# Reading an antibody interface with a DUF4258 protein

The binder, an antibody Fv, covers a helical stretch of its target and a neighbouring strand and loop, a surface that mixes charged and hydrophobic side chains. The target is a DUF4258 domain-containing protein from unclassified Bacteroidota, and the sequence may be one domain of it.

Target: MSYQLSEHAQTMINEREIKITWLENTLYHPDKSYKETDNTFHYIKQIKENNNKFLRVIINKDVNPQKIITVFFDRRLK

Starting design: VH: EVQLVESGGVLVKPGGSLKLSCAASGFTFSNNVLSWVRQTPEKRLEWVATISRSGMFKYYTDDVKGRFTVSRDNARNNLFLQMSHLRSEDTGIYYCSRDGDDVDFDFWGRGTTLTVSS VL: DIQMTQSPTSLSVSVGETVTITCRISENVKPSLAWYQQKEGKSPQLLVYAADPLADGVPSRFSGSGSGTQYSLKINSLQSEDFGNYYCQHYYSNRYTFGGGTKVEIK

Every structure and binding verdict here comes from computation rather than experiment. Binder residues are marked VH or VL and numbered sequentially along each chain; unmarked residues belong to the target. Each variant is built on and compared with the reference, the best design so far.

## VH S52R and VH G55E

Q: In CDR-H2, VH S52 rests against E15 and hydrogen-bonds to E17, which VH G55 only grazes. Are VH S52R and VH G55E predicted to improve or worsen binding?

A: To worsen it greatly. No reliable complex emerges. Arginine may be too large for the serine's space, though either substitution could be responsible.

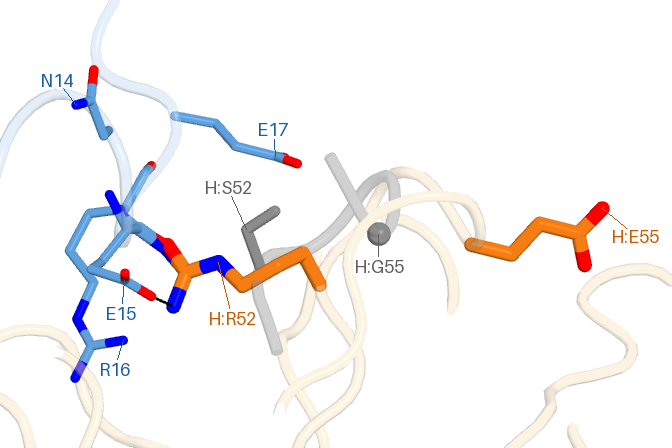
VH S52R and VH G55E near N14, E15, R16 and E17, with old side chains gray, new ones orange and target residues blue. Only one of the repeated predictions is pictured each time, with dashes for its possible hydrogen bonds; only those that persist from model to model count as bonds in the text.

## VH S54R and VH F57T

Q: VH S54 hydrogen-bonds to E17 through backbone and side chain, and VH F57 lies against N14. Briefly: VH S54R plus VH F57T, and predicted binding?

A: The pair impairs it. VH R54 forms a salt bridge with E17, but VH T57 hardly reaches N14, and VH R53 loses its bond to the E17 backbone. These losses probably outweigh the new charge pair.

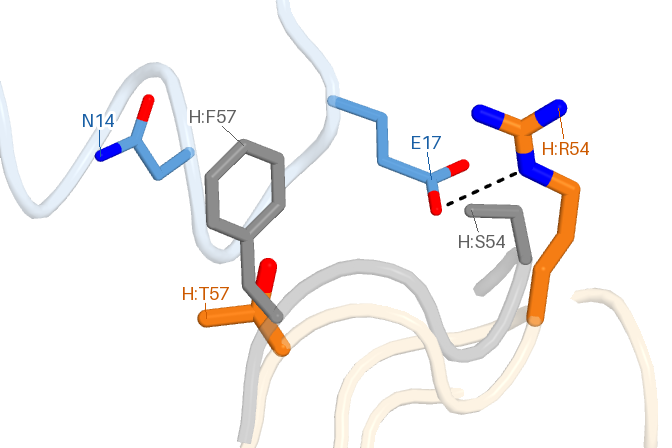
VH S54R and VH F57T with N14 and E17.

## VH S52L and VL Y49E

Q: VH S52 contacts E15 and E17, while the framework residue VL Y49 leans on R75. What is the expected binding outcome of VH S52L with VL Y49E?

A: Likely much impaired relative to the reference. The binder cannot be placed with confidence. Leucine cannot make the serine's hydrogen bond, which is one possible cause.

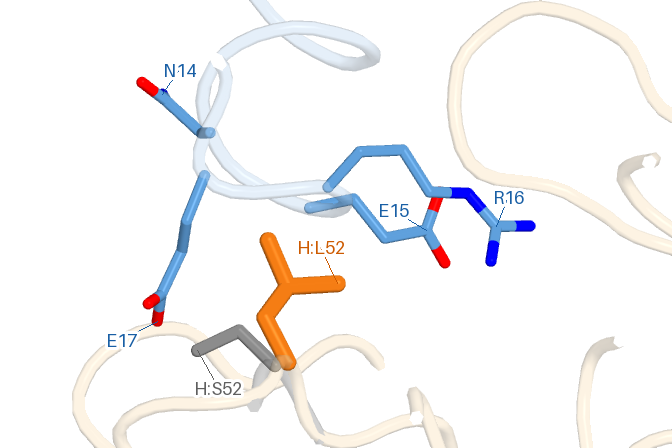
VH S52L overlaid on the reference pose, with N14, E15, R16 and E17.

## VH F57V and VH D101N

Q: VH F57 meets N14; in CDR-H3, VH D101 touches F73 and forms a salt bridge with K53. Is VH F57V with VH D101N a binding upgrade?

A: No, it is a predicted downgrade. Valine only brushes N14 and E17. Asparagine moves to F72, D74 and R75, bonding to the R75 backbone. Losing the aromatic ring, the K53 bridge or both may be the cost.

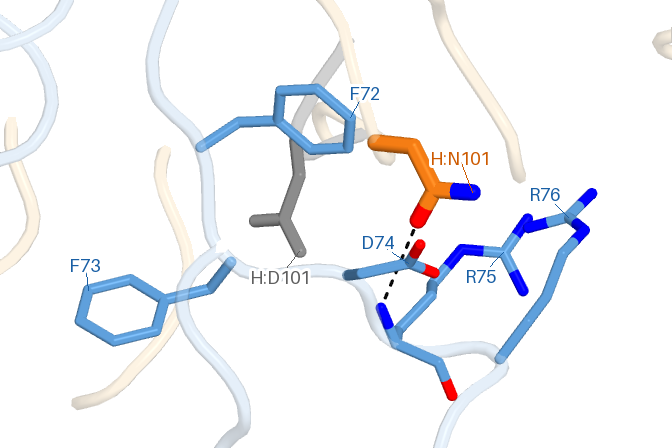
VH D101N with F72, F73, D74, R75 and R76, the old binder overlaid on the new pose.

## VH R53Y and VL S93H

Q: VH R53 hydrogen-bonds to the backbones of R16 and E17, and in CDR-L3 the VL S93 backbone bonds to H8. Do VH R53Y and VL S93H improve or worsen binding?

A: They worsen predicted binding sharply. With no dependable structure, contacts cannot show which substitution matters.

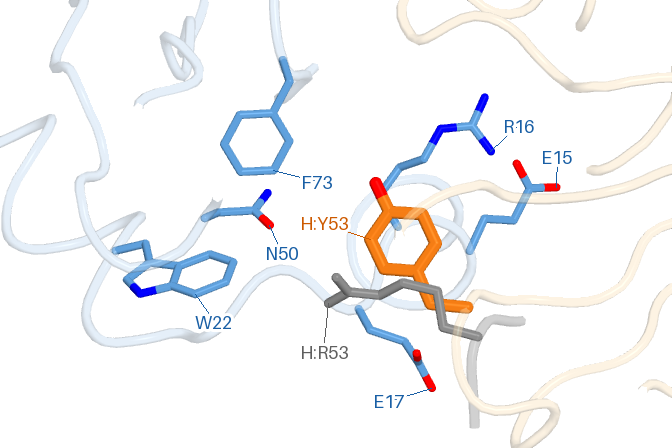
VH R53Y with E15, R16, E17, W22, N50 and F73.

## VH R53L

Q: Besides its hydrogen bonds, VH R53 presses against E17. In short, what does VH R53L alone do to binding?

A: It severely impairs modelled binding, leaving no convincing pose. Leucine's side chain cannot donate hydrogen bonds, and this reference appears to rely on the arginine's.

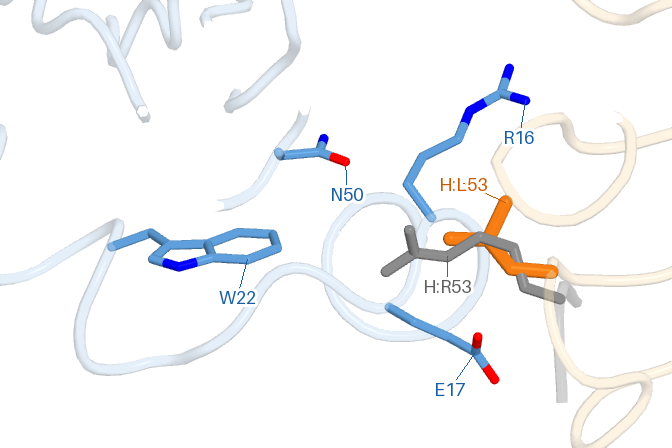
VH R53L with R16, E17, W22 and N50.

## VH D104K and VL Y49D

Q: VH D104 forms a salt bridge with R75, and VL Y49 lies against the same arginine. What binding outcome is expected from VH D104K with VL Y49D?

A: Likely comparable to the reference, which stays. VH K104 scarcely meets R75, but VL D49 takes over the bridge, and VL D52 pairs with R76. Moving the negative charge between chains seems to balance out.

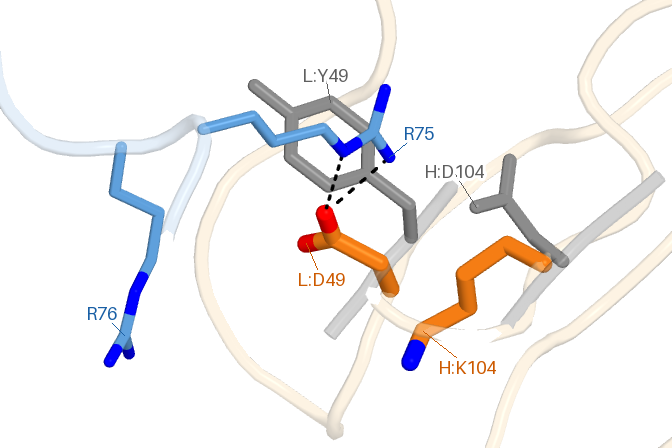
VL Y49D and VH D104K with R75 and R76.

## VH S54Y and VL Y49V

Q: VH S54 hydrogen-bonds to E17, and VL Y49 contacts R75. Is VH S54Y with VL Y49V an upgrade over the reference?

A: No, it is a large predicted downgrade, with no trustworthy bound arrangement. Tyrosine might crowd E17, or valine might cover R75 poorly; the effects cannot be separated.

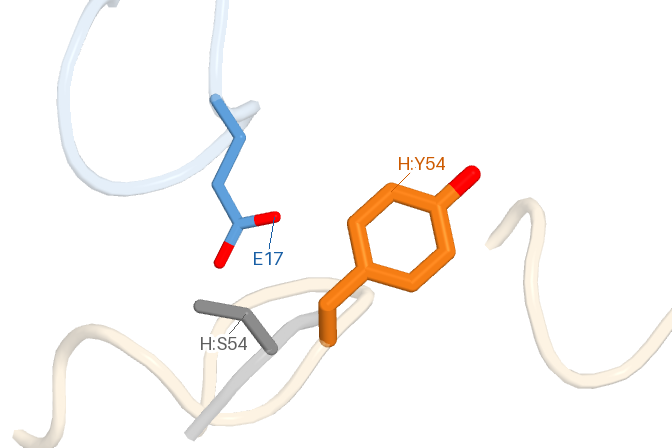
VH S54Y beside E17.

## VL Y92F

Q: VL Y92, in CDR-L3, sits against H8. Does VL Y92F improve or worsen binding?

A: Neither; the prediction looks neutral, and the reference stays. Phenylalanine keeps the H8 contact, suggesting that the hydroxyl contributes little.

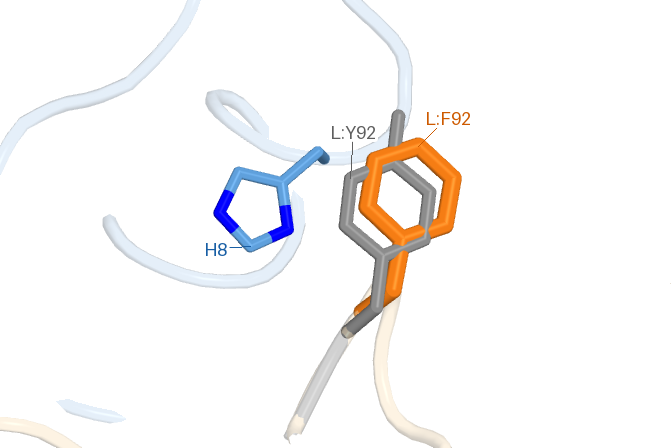
VL Y92F beside H8.

## VH D102E

Q: VH D102 forms a salt bridge with R75 while lying near the similarly charged D74. Briefly: VH D102E and binding?

A: It improves predicted binding and joins the reference. Glutamate keeps the bridge, adds contacts with F72 and D74, and hydrogen-bonds to the R75 backbone. The like charges remain close, so the gain probably reflects a fuller fit against this strand and loop.

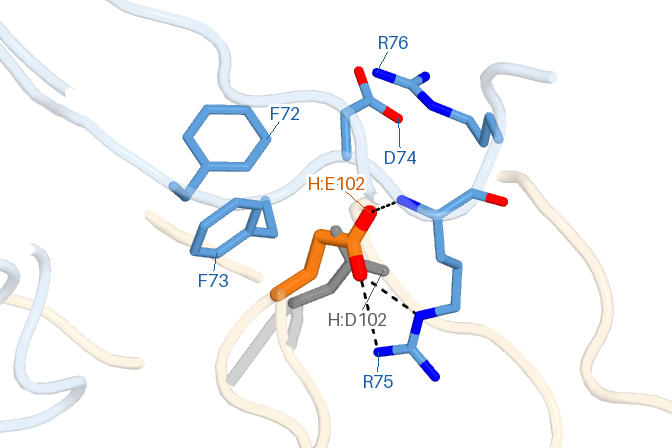
VH D102E with F72, F73, D74, R75 and R76.

## VH V33L and VH D101G

Q: VH V33, in CDR-H1, touches R16, while VH D101 engages K53 and F73. What is the expected binding outcome of VH V33L with VH D101G?

A: Likely far weaker than the reference. Leucine reaches both E15 and R16, but glycine gives up the K53 bridge, and VH E102 loses its bond to the R75 backbone. A loosened CDR-H3 is a plausible cause, though leucine may contribute.

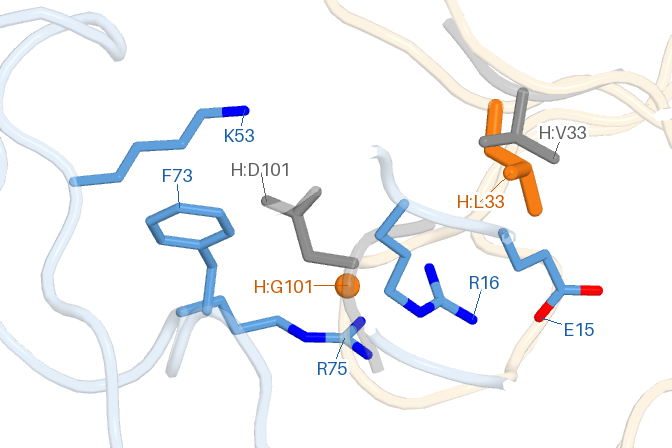
VH D101G and VH V33L with E15, R16, K53, F73 and R75.

## VH F57Q and VH E102D

Q: VH F57 rests on N14, and VH E102 lies along F72, D74 and R75. Is VH F57Q with VH E102D a binding upgrade?

A: No, it is a computed downgrade. Glutamine only skims N14 and E17. Aspartate retains the R75 bridge but loses the F72 contact and the backbone bond. Undoing the earlier gain probably explains at least part of the decline.

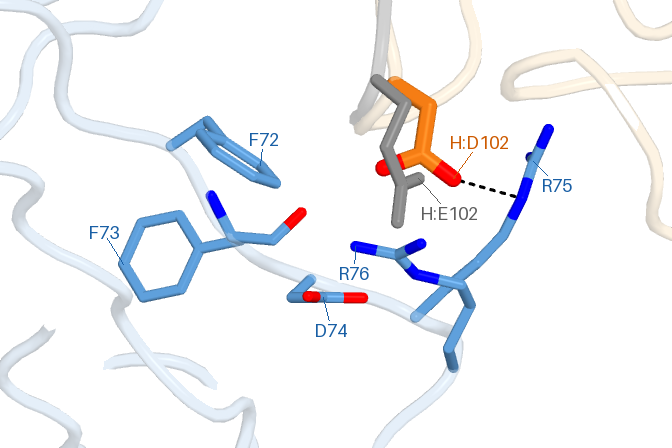
VH E102D with F72, F73, D74, R75 and R76.

## VH R53L in the VH E102 background

Q: VH R53 still bonds to the R16 and E17 backbones. Does VH R53L improve or worsen binding in this reference?

A: It greatly worsens predicted binding, and again no pose is credible. VH E102 apparently cannot make up for the missing arginine.

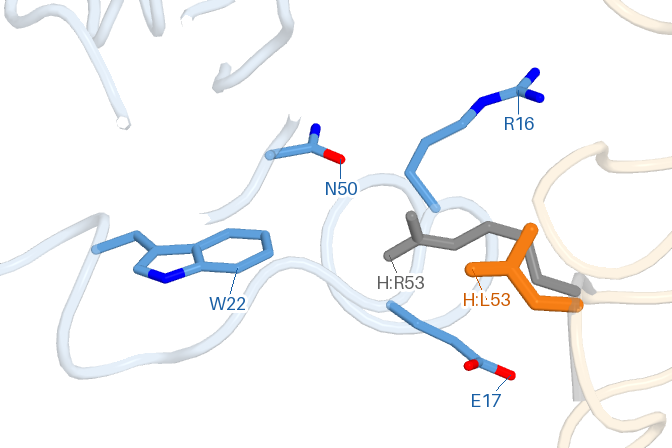
VH R53L overlaid on the reference pose, with R16, E17, W22 and N50.

## VH G100Y and VL S32F

Q: VH G100 grazes R16 and R75, and VL S32, in CDR-L1, has no consistent target contact. In brief, how do VH G100Y and VL S32F affect binding?

A: They improve modelled binding, and both are carried forward. VH Y100 lies against R75 and bonds to R16 through its backbone. VL F32 nestles among H8, M12, T70 and F72. Elsewhere, VH R53 gains a salt bridge with E17 and VL K30 loses one with D38. The rings probably fill unused space, though neither can be credited alone.

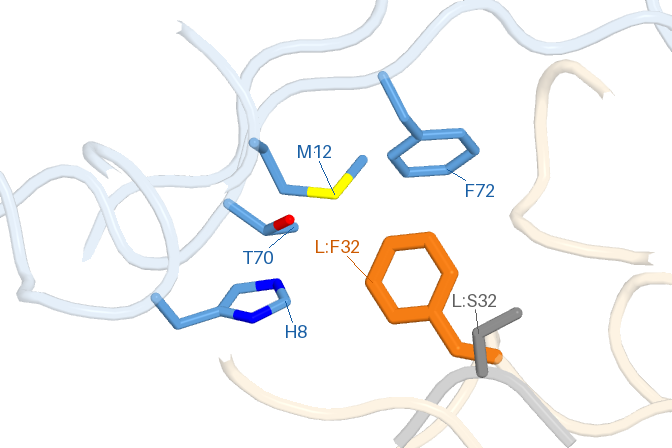
VL S32F with H8, M12, T70 and F72.

## VH R53L and VL Y92F

Q: VH R53 now holds E17 by a salt bridge and a hydrogen bond, and VL Y92 touches H8. What binding outcome is expected from VH R53L with VL Y92F?

A: Likely improved, and this variant becomes the reference. VH L53 fits against R16 and E17, bonding to E17 through its own backbone, while VL F92 stays on H8. VH Y59 gains a hydrogen bond to N14, and VL Y91 one to T11.

Earlier, VH R53L alone was strongly disfavored and VL Y92F alone was neutral. Perhaps VH Y100 and VL F32 steady the complex enough to make the arginine dispensable, but cooperation between the two new substitutions is also possible.

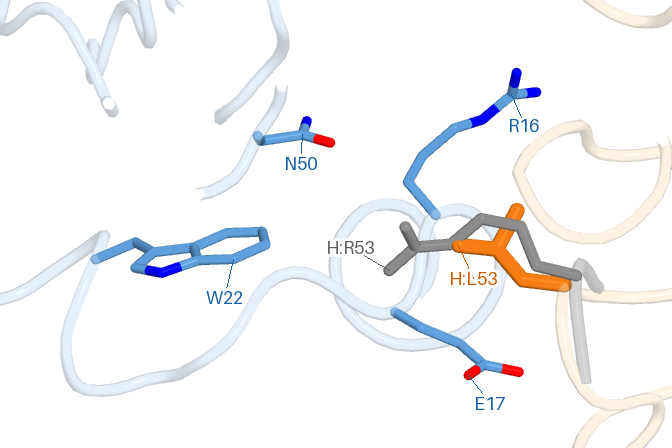
VH R53L among R16, E17, W22 and N50.

## VH S52G and VL P53T

Q: VH S52 touches E15 and hydrogen-bonds to E17, while VL P53, in CDR-L2, meets R76. Is VH S52G with VL P53T a binding upgrade?

A: No, it is a steep predicted downgrade. Threonine keeps the R76 contact, but glycine loses the E17 bond, as does the VH L53 backbone. A weakened hold on E17 looks the likelier cause.

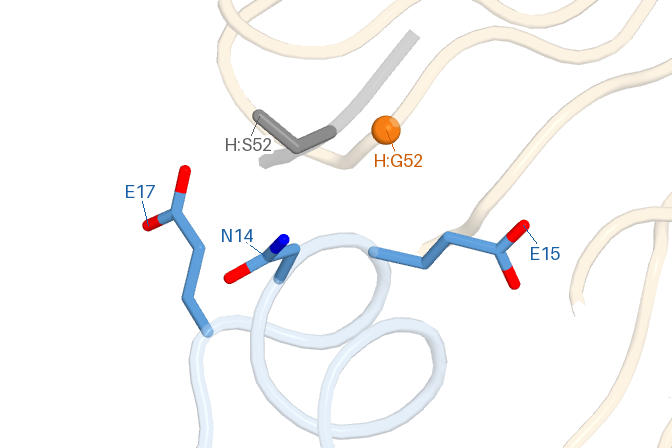
VH S52G with N14, E15 and E17.

## VH D101R

Q: VH D101 pairs with K53 and touches F73. Does VH D101R improve or worsen binding?

A: It worsens computed binding drastically, and no reliable complex remains. The reversal presumably turns attraction to K53 into repulsion, while also adding bulk.

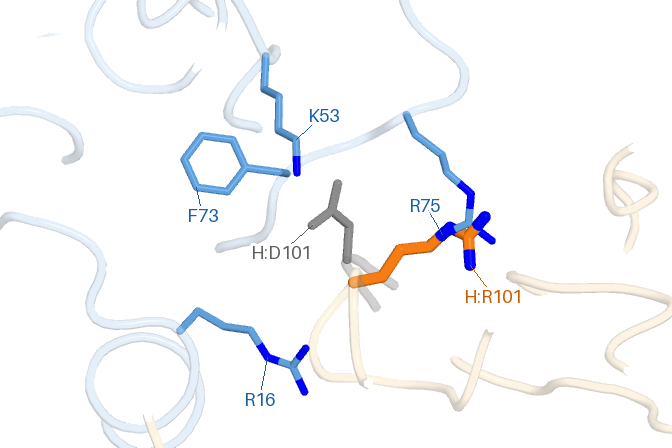
VH D101R overlaid on the reference pose, with R16, K53, F73 and R75.

## VH E102T

Q: VH E102 touches F72, sits near D74, and holds R75 by a salt bridge and a bond to its backbone. Briefly: VH E102T and binding?

A: No clear effect is predicted, so the reference stays. Threonine rests against F72 and R75 without those polar bonds. Keeping the F72 contact and removing the charge near D74 may offset their loss.

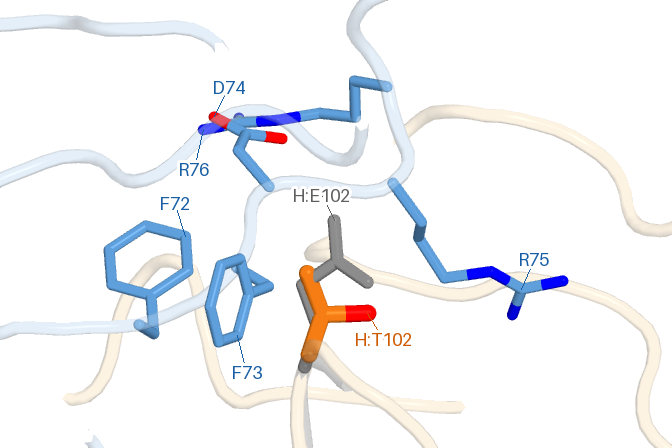
VH E102T with F72, F73, D74, R75 and R76.

## The final design and what the target wants

The best design carries VH R53L, VH G100Y, VH D102E, VL S32F and VL Y92F. Its interface is modelled with confidence, and it is predicted to bind far better than the start.

Final design: VH: EVQLVESGGVLVKPGGSLKLSCAASGFTFSNNVLSWVRQTPEKRLEWVATISLSGMFKYYTDDVKGRFTVSRDNARNNLFLQMSHLRSEDTGIYYCSRDYDEVDFDFWGRGTTLTVSS VL: DIQMTQSPTSLSVSVGETVTITCRISENVKPFLAWYQQKEGKSPQLLVYAADPLADGVPSRFSGSGSGTQYSLKINSLQSEDFGNYYCQHYFSNRYTFGGGTKVEIK

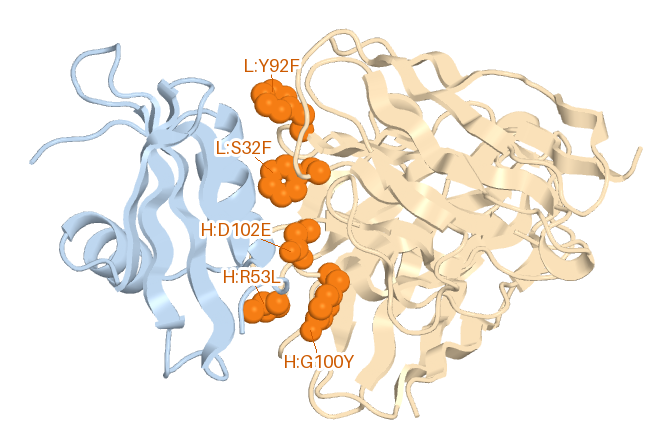
The final complex, with the target pale blue, the binder pale orange and side chains that differ from the start as orange spheres.

Around E17, the predictions favor small hydrogen-bonding side chains at VH 52 and VH 54, with phenylalanine at VH 57 against N14. Every variant replacing one of these fares worse, although each carries a second substitution. VH 53 depends on context: leucine is favored only in the presence of VH Y100, VL F32 and VL F92.

Along the helix, the favored design places aromatic rings at VL 32, VL 91 and VL 92 around H8 and M12. VL Y91 and VL Y96 hydrogen-bond to E15, and VH D99 pairs with R16.

Across the strand and loop, the predictions favor aspartate at VH 101 facing K53, glutamate or threonine at VH 102 against F72, and an acidic partner for R75, which VH Y100 also covers. They argue against bulky residues or glycine at VH 52, bulk at VH 54, losing the ring at VH 57, and removing or reversing the charge at VH 101.